The binder covered a surface where a strand edge, a helical face and nearby loops meet on the HicB-like antitoxin of toxin-antitoxin system domain-containing protein from the Parcubacteria group. It was a 77-residue minibinder that laid a helix and a pair of strands against this patch. All structures and binding effects here came from computation, not measurement.

Target sequence: MLSFVKVLNYTVKVHTAEEGGFWAEVPALPGCFTQGETIEEIAAMAKEAIECYIASLAKDGIRAPVEKKLKKQRSFFMPVEVRIRQFA

Starting binder, the first baseline: DLLERFQRQIRRALRRGDPREVARAAARIARQFEASARPLARHARRGGRQPEAKIRYRKNRDGRIIILVLILRMRPQ

Predicted starting complex, target first:
């Protein structure tokens, strides 16, 4: 069985929370959320959350969504690279 | 749009930063989605779509949700 690694890039929108810390969402992946105390934590948790989201779609035979151009910039944007295993 | 309404609820909880509120909102949304779609769904003639709610989350040591993945969709057969 052949497999290869595919690299995907997603933008993560990072927000401050009212009671302190940060939370983030992924515009291309509705329902993918993280929260953390530092930007470094958000970056790590976002990668893991995106991997979880994509793996869940793959179990149902759904390809990873392609990110569309983003228009609104009210929050800090952070690019995140995700590697997935894909079978040919 | 039901999915957008549910996501707004999660964003509201995240904006406040209360970890217990985030967990409660996610669980409530999943129950509401499945309750409204599944019991009404005796459908021999359906076009092969089924409602599905998946919730995955991880907590840190303080009980704060640090990852939340909520997928609500109509799955093809």
């Amino acid at each position: 069985m052949l497999s290869f690694v595919k690299v995907l890039n997603y933008t993560v929108k990072v927000h401050t929370a009212e009671e302190g810390g940060f939370w983030a969402e992924v515009p291309a992946l509705p329902g993918c959320f993280t929260q953390g105390e530092t930007i470094e934590e958000i970056a790590a948790m976002a990668k893991e959350a995106i991997e979880c989201y994509i793996a869940s779609l793959a179990k149902d035979g759904i390809r990873a969504p392609v990110e569309k151009k983003l228009k609104k910039q009210r929050s800090f944007f952070m690019p995140v690279e995700v590697r997935i295993r894909q079978f040919a | 749009d039901l999915l957008e309404r549910f996501q707004r609820q999660i964003r509201r909880a995240l904006r406040r930063g209360d970890p217990r509120e985030v967990a409660r909102a996610a669980a409530r949304i999943a129950r509401q989605f499945e309750a409204s779609a599944r019991p009404l769904a005796r459908h021999a003639r359906r076009g092969g779509r089924q409602p599905e709610a998946k919730i995955r989350y991880r907590k840190n040591r303080d009980g704060r949700i640090i990852i939340l993945v909520l997928i609500l969709r109509m799955r093809p057969q």

## Design 1: position 75

Binding with p.Arg75His was predicted to hold. The arginine, in the binder's second strand, had only grazed target Asp60, and histidine made no lasting contact, so little seemed at stake. The baseline stayed.

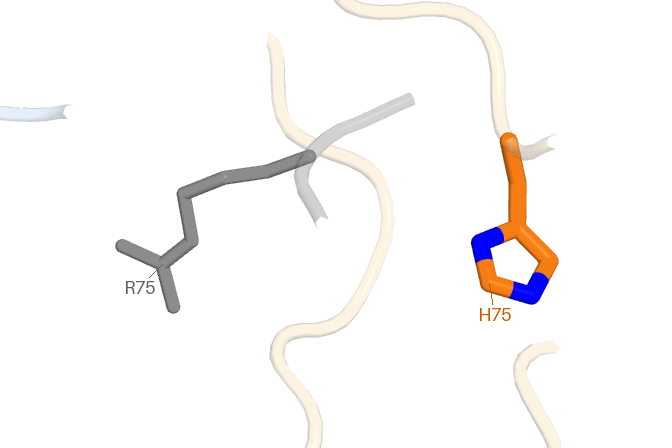
The p.Arg75His site, old binder overlaid on the new pose, with the old side chain gray, the new orange and no target residue (blue in later views) in range. In every panel, a dashed line is a polar contact in that particular model; the text counts only contacts that most of the models share.

## Design 2: position 15

As for p.Arg15His, in the binder's first helix, it left predicted affinity about as it was. Histidine kept both the packing and the backbone hydrogen bond with target Glu18. It was not adopted.

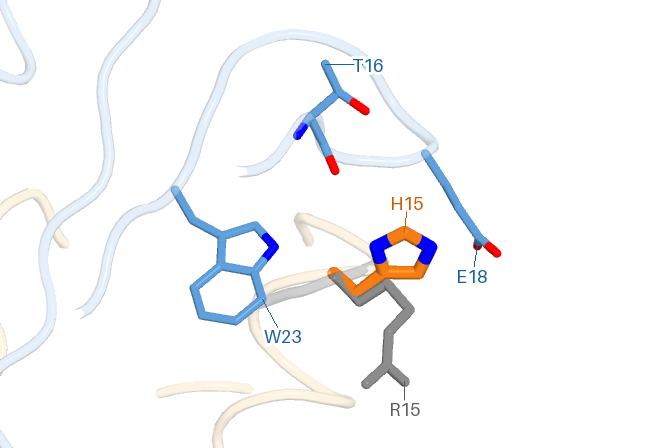
p.Arg15His beside target Thr16, Glu18 and Trp23.

## Design 3: positions 7 and 65

Incorporating p.Gln7Met and p.Ile65Val boosted predicted affinity greatly. In the helix, Gln7 had rested on target Pro30, while methionine also reached Gly31 and Phe33, a greasy patch suited to a flexible nonpolar chain. In the binder's loop, valine kept isoleucine's backbone hydrogen bond to target Gln35. Neither change could be credited alone, and both entered the baseline.

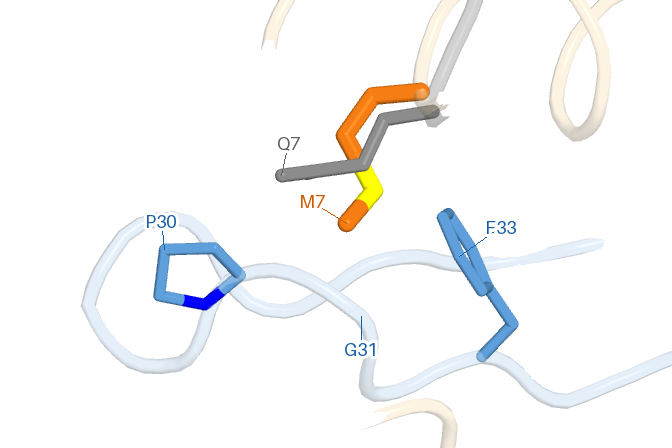
p.Gln7Met with target Pro30, Gly31 and Phe33.

## Design 4: positions 54 and 71

Binding with p.Lys54Arg and p.Ile71His was predicted to worsen sharply. In the first strand, arginine kept lysine's salt bridge to target Asp60 and added hydrogen bonds to Ser56. In the second, histidine traded isoleucine's packing on target Tyr53 for Leu57. A polar ring may have suited that nonpolar spot poorly, but the changes were not separated. Both were dropped.

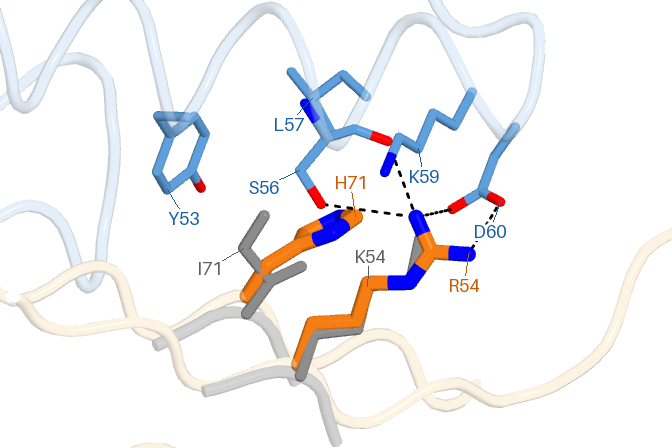
p.Lys54Arg and p.Ile71His among target Tyr53, Ser56, Leu57, Lys59 and Asp60.

## Design 5: position 16

The helix change p.Arg16Thr weakened predicted affinity. Arg16 had shared a backbone hydrogen bond with target Glu19, whereas threonine held no contact and the binder sat differently. That bond may have helped anchor this baseline, which remained in place.

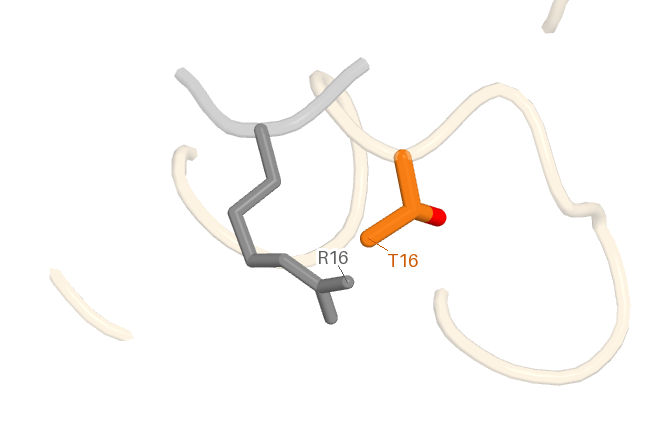
p.Arg16Thr, old binder overlaid on the new pose, with no target residue in range.

## Design 6: position 52

Incorporating p.Glu52Lys reduced predicted affinity steeply. The first-strand glutamate had sat near the like charge of target Asp60, so a reversal looked attractive, yet lysine found no partner. The binder shifted, its Ile10 leaving target Phe33 and its Leu3 settling on Trp23 and Phe33. The local contacts did not explain the loss, and Glu52 stayed.

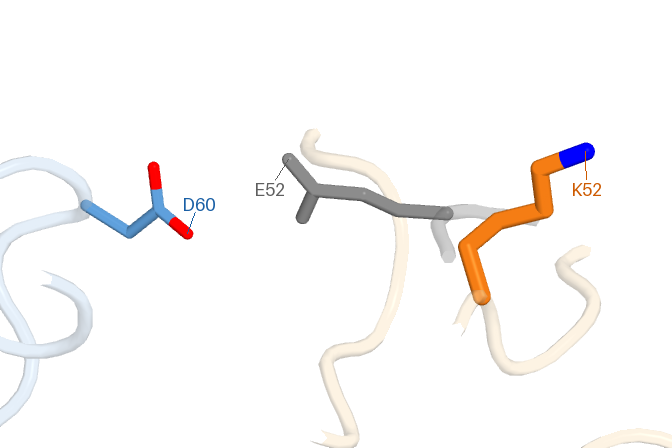
p.Glu52Lys near target Asp60.

## Design 7: position 68

Binding with p.Leu68Val worsened in the prediction. This second-strand residue kept its backbone hydrogen bond with target Phe33 but stopped packing against it. Valine was probably too short, so leucine remained.

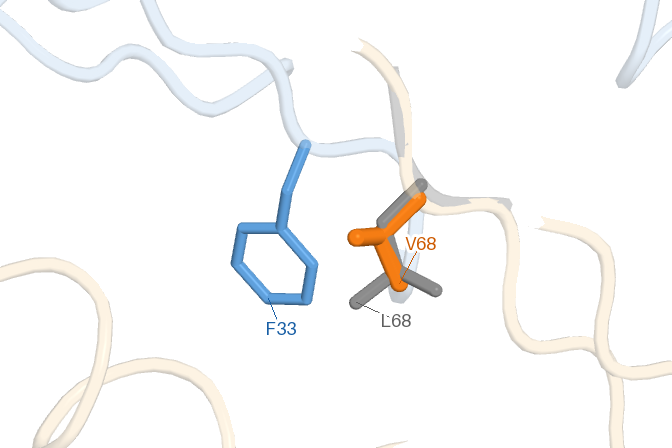
p.Leu68Val beside target Phe33.

## Design 8: position 16

As for p.Arg16Asn, it greatly weakened predicted affinity. The backbone bond to target Glu19 vanished, and the binder shifted, pulling its Met7 and Ile10 off target Phe33. Since any of these residues could supply a backbone bond, the side chain's effect was presumably indirect. Arginine stayed.

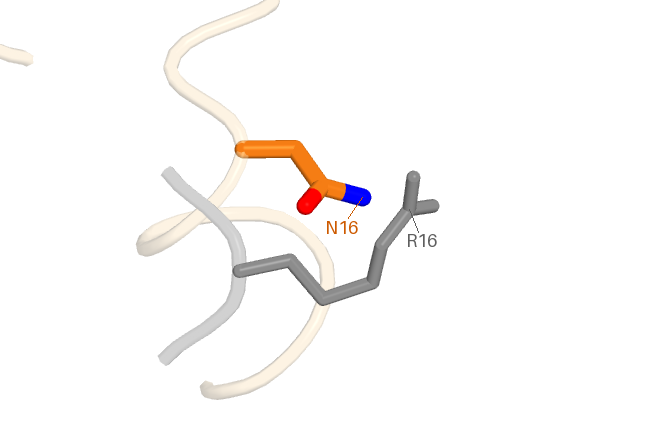
p.Arg16Asn, old binder overlaid on the new pose, with no target residue in range.

## Design 9: position 65

Incorporating p.Val65Ala was predicted to cut affinity heavily. The backbone hydrogen bond to target Gln35 dwindled to a faint touch, and the binder shifted much as in design 8. A branched side chain may have held the loop in the extended shape needed for that bond. Valine was retained.

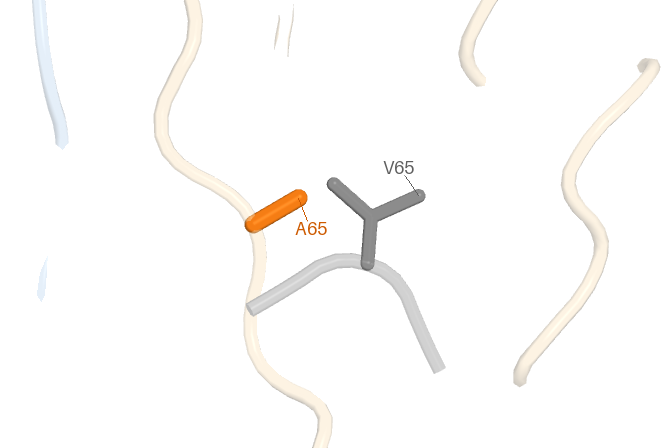
p.Val65Ala, old binder overlaid on the new pose, with no target residue in range.

## Design 10: position 14

Binding with p.Leu14Phe was predicted to improve. This helix residue still packed on target Trp23, Phe33 and Gln35, and the larger ring plausibly fitted that aromatic surface better. Binder Arg64 swapped a salt bridge with target Glu37 for a hydrogen bond to Gln35, and binder Arg16 lost its backbone bond to target Glu19. Phe14 joined the baseline.

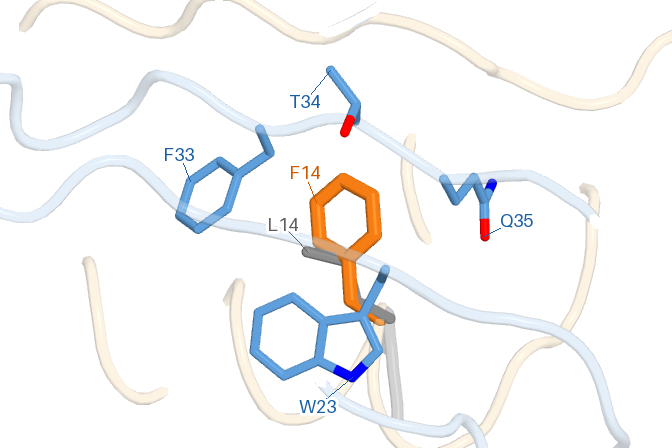
p.Leu14Phe with target Trp23, Phe33, Thr34 and Gln35.

## Design 11: positions 69 and 70

Together, p.Val69Phe and p.Leu70Pro severely weakened predicted affinity, leaving no reliable placement for the binder. In the second strand, Val69 had nestled against target Ala49, Cys52 and Tyr53, while Leu70 shared a backbone bond with Gly31. Phenylalanine may have been too bulky, and proline lacks the amide hydrogen used in strand pairing. Either could have been responsible, and neither was kept.

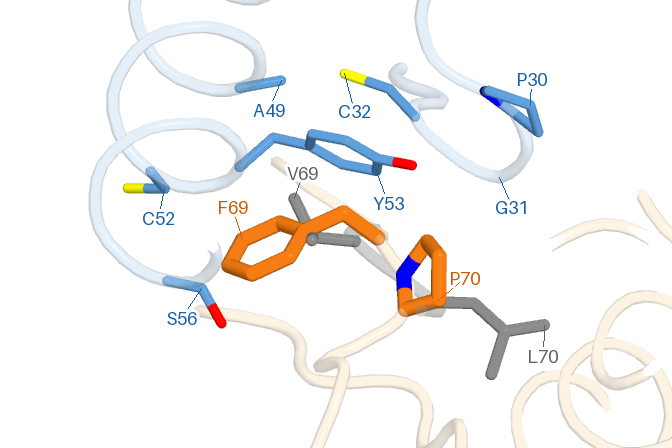
p.Val69Phe and p.Leu70Pro near target Gly31, Ala49, Cys52 and Tyr53.

## Design 12: position 3

Incorporating p.Leu3Lys scarcely altered predicted affinity. Leucine, early in the helix, had only brushed target Pro30, and lysine made no persistent contact. The position seemed peripheral, and the baseline stood.

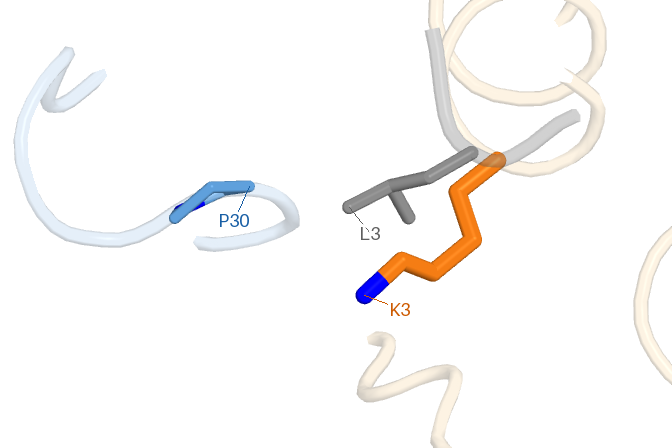
p.Leu3Lys near target Pro30.

## Design 13: positions 16 and 65

Binding with p.Arg16Tyr and p.Val65Thr was predicted to worsen drastically, with no trustworthy pose. Binder Arg16 had merely skimmed target Glu18 and Glu19, while Val65 supplied the backbone bond to Gln35. The bulky ring or the more polar loop could have been to blame. Both were discarded.

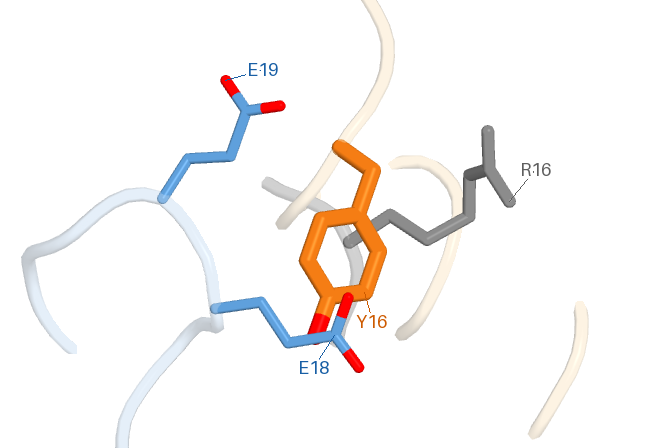
p.Arg16Tyr overlaid on the earlier design's pose, near target Glu18 and Glu19.

## Design 14: position 16

As for p.Arg16Lys, it left predicted affinity essentially unchanged. Lysine, also long and positive, made the same glancing contact with target Glu18 and Glu19. It was not carried forward.

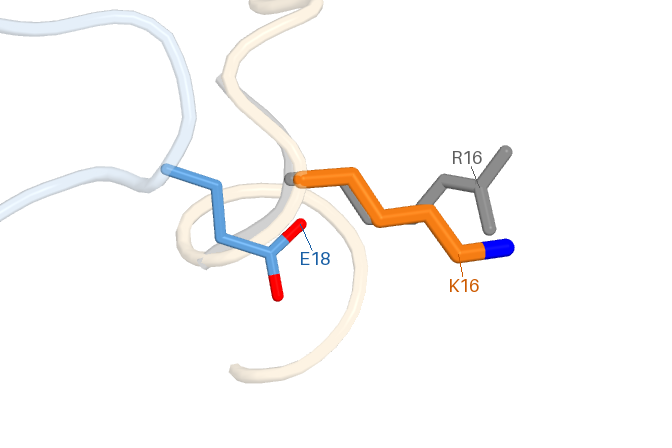
p.Arg16Lys near target Glu18.

## Design 15: position 67

Incorporating p.Ile67Gln made little difference to predicted affinity. Isoleucine had packed on target Met45, Glu48 and Ala49, but glutamine kept only Met45. The second strand slid, pairing binder Leu68 with target Gln35 and binder Leu70 with target Phe33, which perhaps compensated. Ile67 stayed.

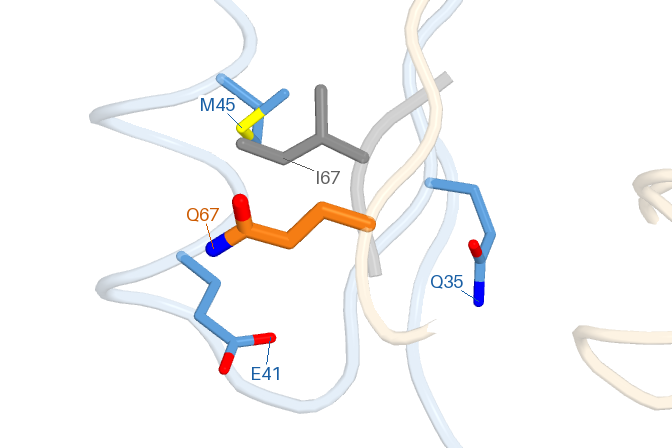
p.Ile67Gln, old binder overlaid on the new pose, with target Gln35, Glu41 and Met45.

## Design 16: position 16

Binding with p.Arg16Thr, now alongside Phe14, was predicted to improve. Threonine again had no steady contact, but its neighbors rearranged. Binder Phe14 left target Trp23 for Thr34 and a backbone bond to Gln35, while binder Arg15 moved from target Glu18 onto Trp23. Unlike in design 5, there was no bond to target Glu19 left to lose, which may explain the reversal. Thr16 entered the baseline.

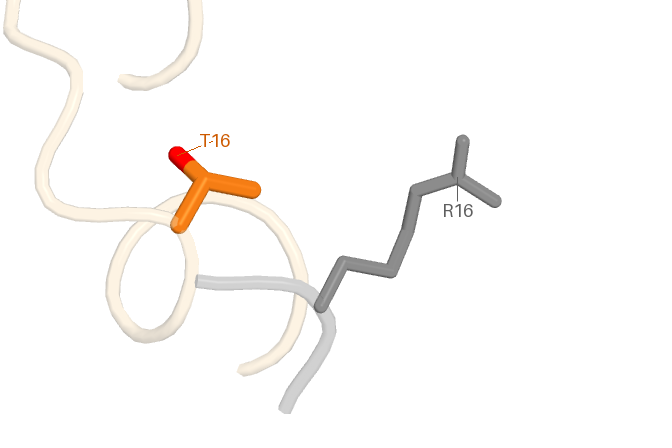
p.Arg16Thr in the Phe14 binder, old binder overlaid on the new pose, with no target residue in range.

## Design 17: position 55

The first-strand change p.Ile55Ala left predicted affinity much as it was. Neither residue engaged the target steadily, and the baseline stayed.

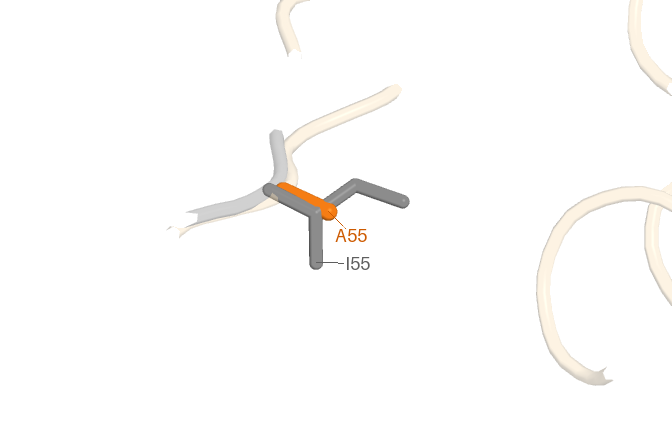
p.Ile55Ala, with no target residue in range.

## Design 18: position 7

Incorporating p.Met7Ala reduced predicted affinity substantially. Methionine had covered target Pro30 and Gly31, whereas alanine only grazed Phe33. This single change suggested that methionine's reach mattered, and Met7 was retained.

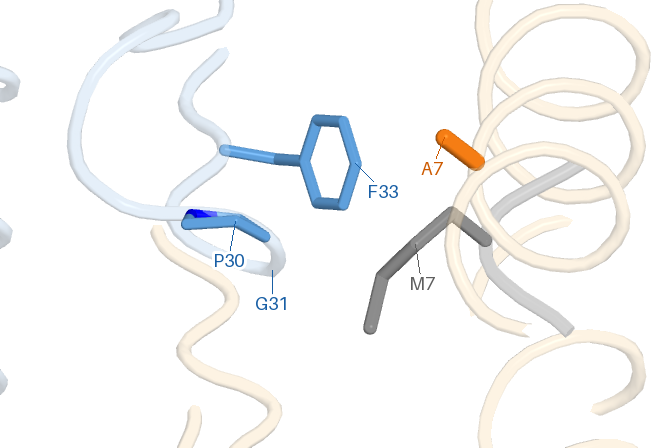
p.Met7Ala with target Pro30, Gly31 and Phe33.

## Design 19: positions 15 and 66

Binding with p.Arg15Ala and p.Ile66Thr was predicted to worsen greatly. Alanine gave up arginine's salt bridge to target Glu19 and its packing on Trp23. In the second strand, threonine lost isoleucine's backbone bond with target Gln35 and firm packing on Met45. The binder shifted, and either loss could have driven the result. Neither change was kept.

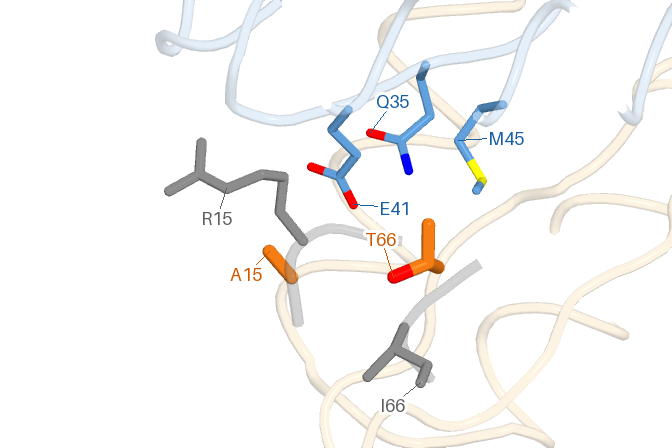
p.Ile66Thr and p.Arg15Ala, old binder overlaid on the new pose, with target Gln35, Glu41 and Met45.

## What the target wants

The best binder was design 16, carrying p.Gln7Met, p.Leu14Phe, p.Arg16Thr and p.Ile65Val. It was predicted to bind far better than the start, with a confidently modelled interface.

Final sequence: DLLERFMRQIRRAFRTGDPREVARAAARIARQFEASARPLARHARRGGRQPEAKIRYRKNRDGRVIILVLILRMRPQ

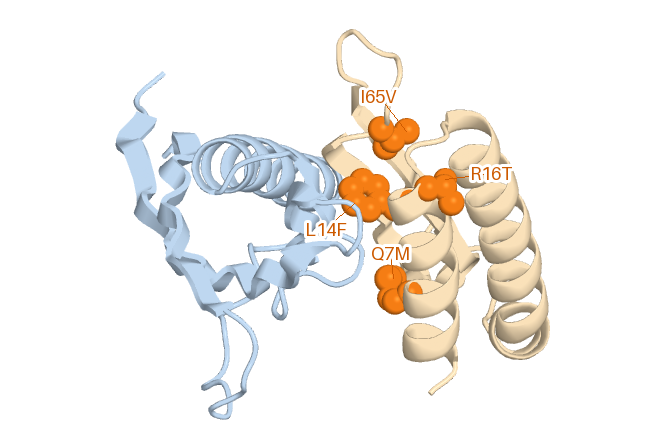
The final complex, target pale blue and binder pale orange, with side chains changed from the start as orange spheres.

The predictions favored a binder strand whose backbone, at positions 66, 68 and 70, paired with target Gln35, Phe33 and Gly31, with a branched nonpolar residue at 65 leading into it. They favored leucine at binder 68 against target Phe33. Nonpolar side chains at binder 66, 67, 69 and 71 covered the target's helical face, although 67 tolerated glutamine.

On the binder's helix, the predictions favored a long nonpolar residue at 7 and an aromatic at 14, with Ile10 also resting on target Phe33. Positive binder residues lined the rim, Arg11 meeting target Glu25, Arg15 meeting Glu19, Arg58 meeting Glu48, and Lys54, Arg73 and Arg75 meeting Asp60. Threonine at binder 16 was favored only alongside Phe14.

The predictions argued against shrinking binder positions 7, 65 or 68, and against lysine at 52 despite the nearby acid. Proline or extra bulk in the pairing strand, and polar residues at 66 or 71, also looked risky, though they appeared only in paired changes.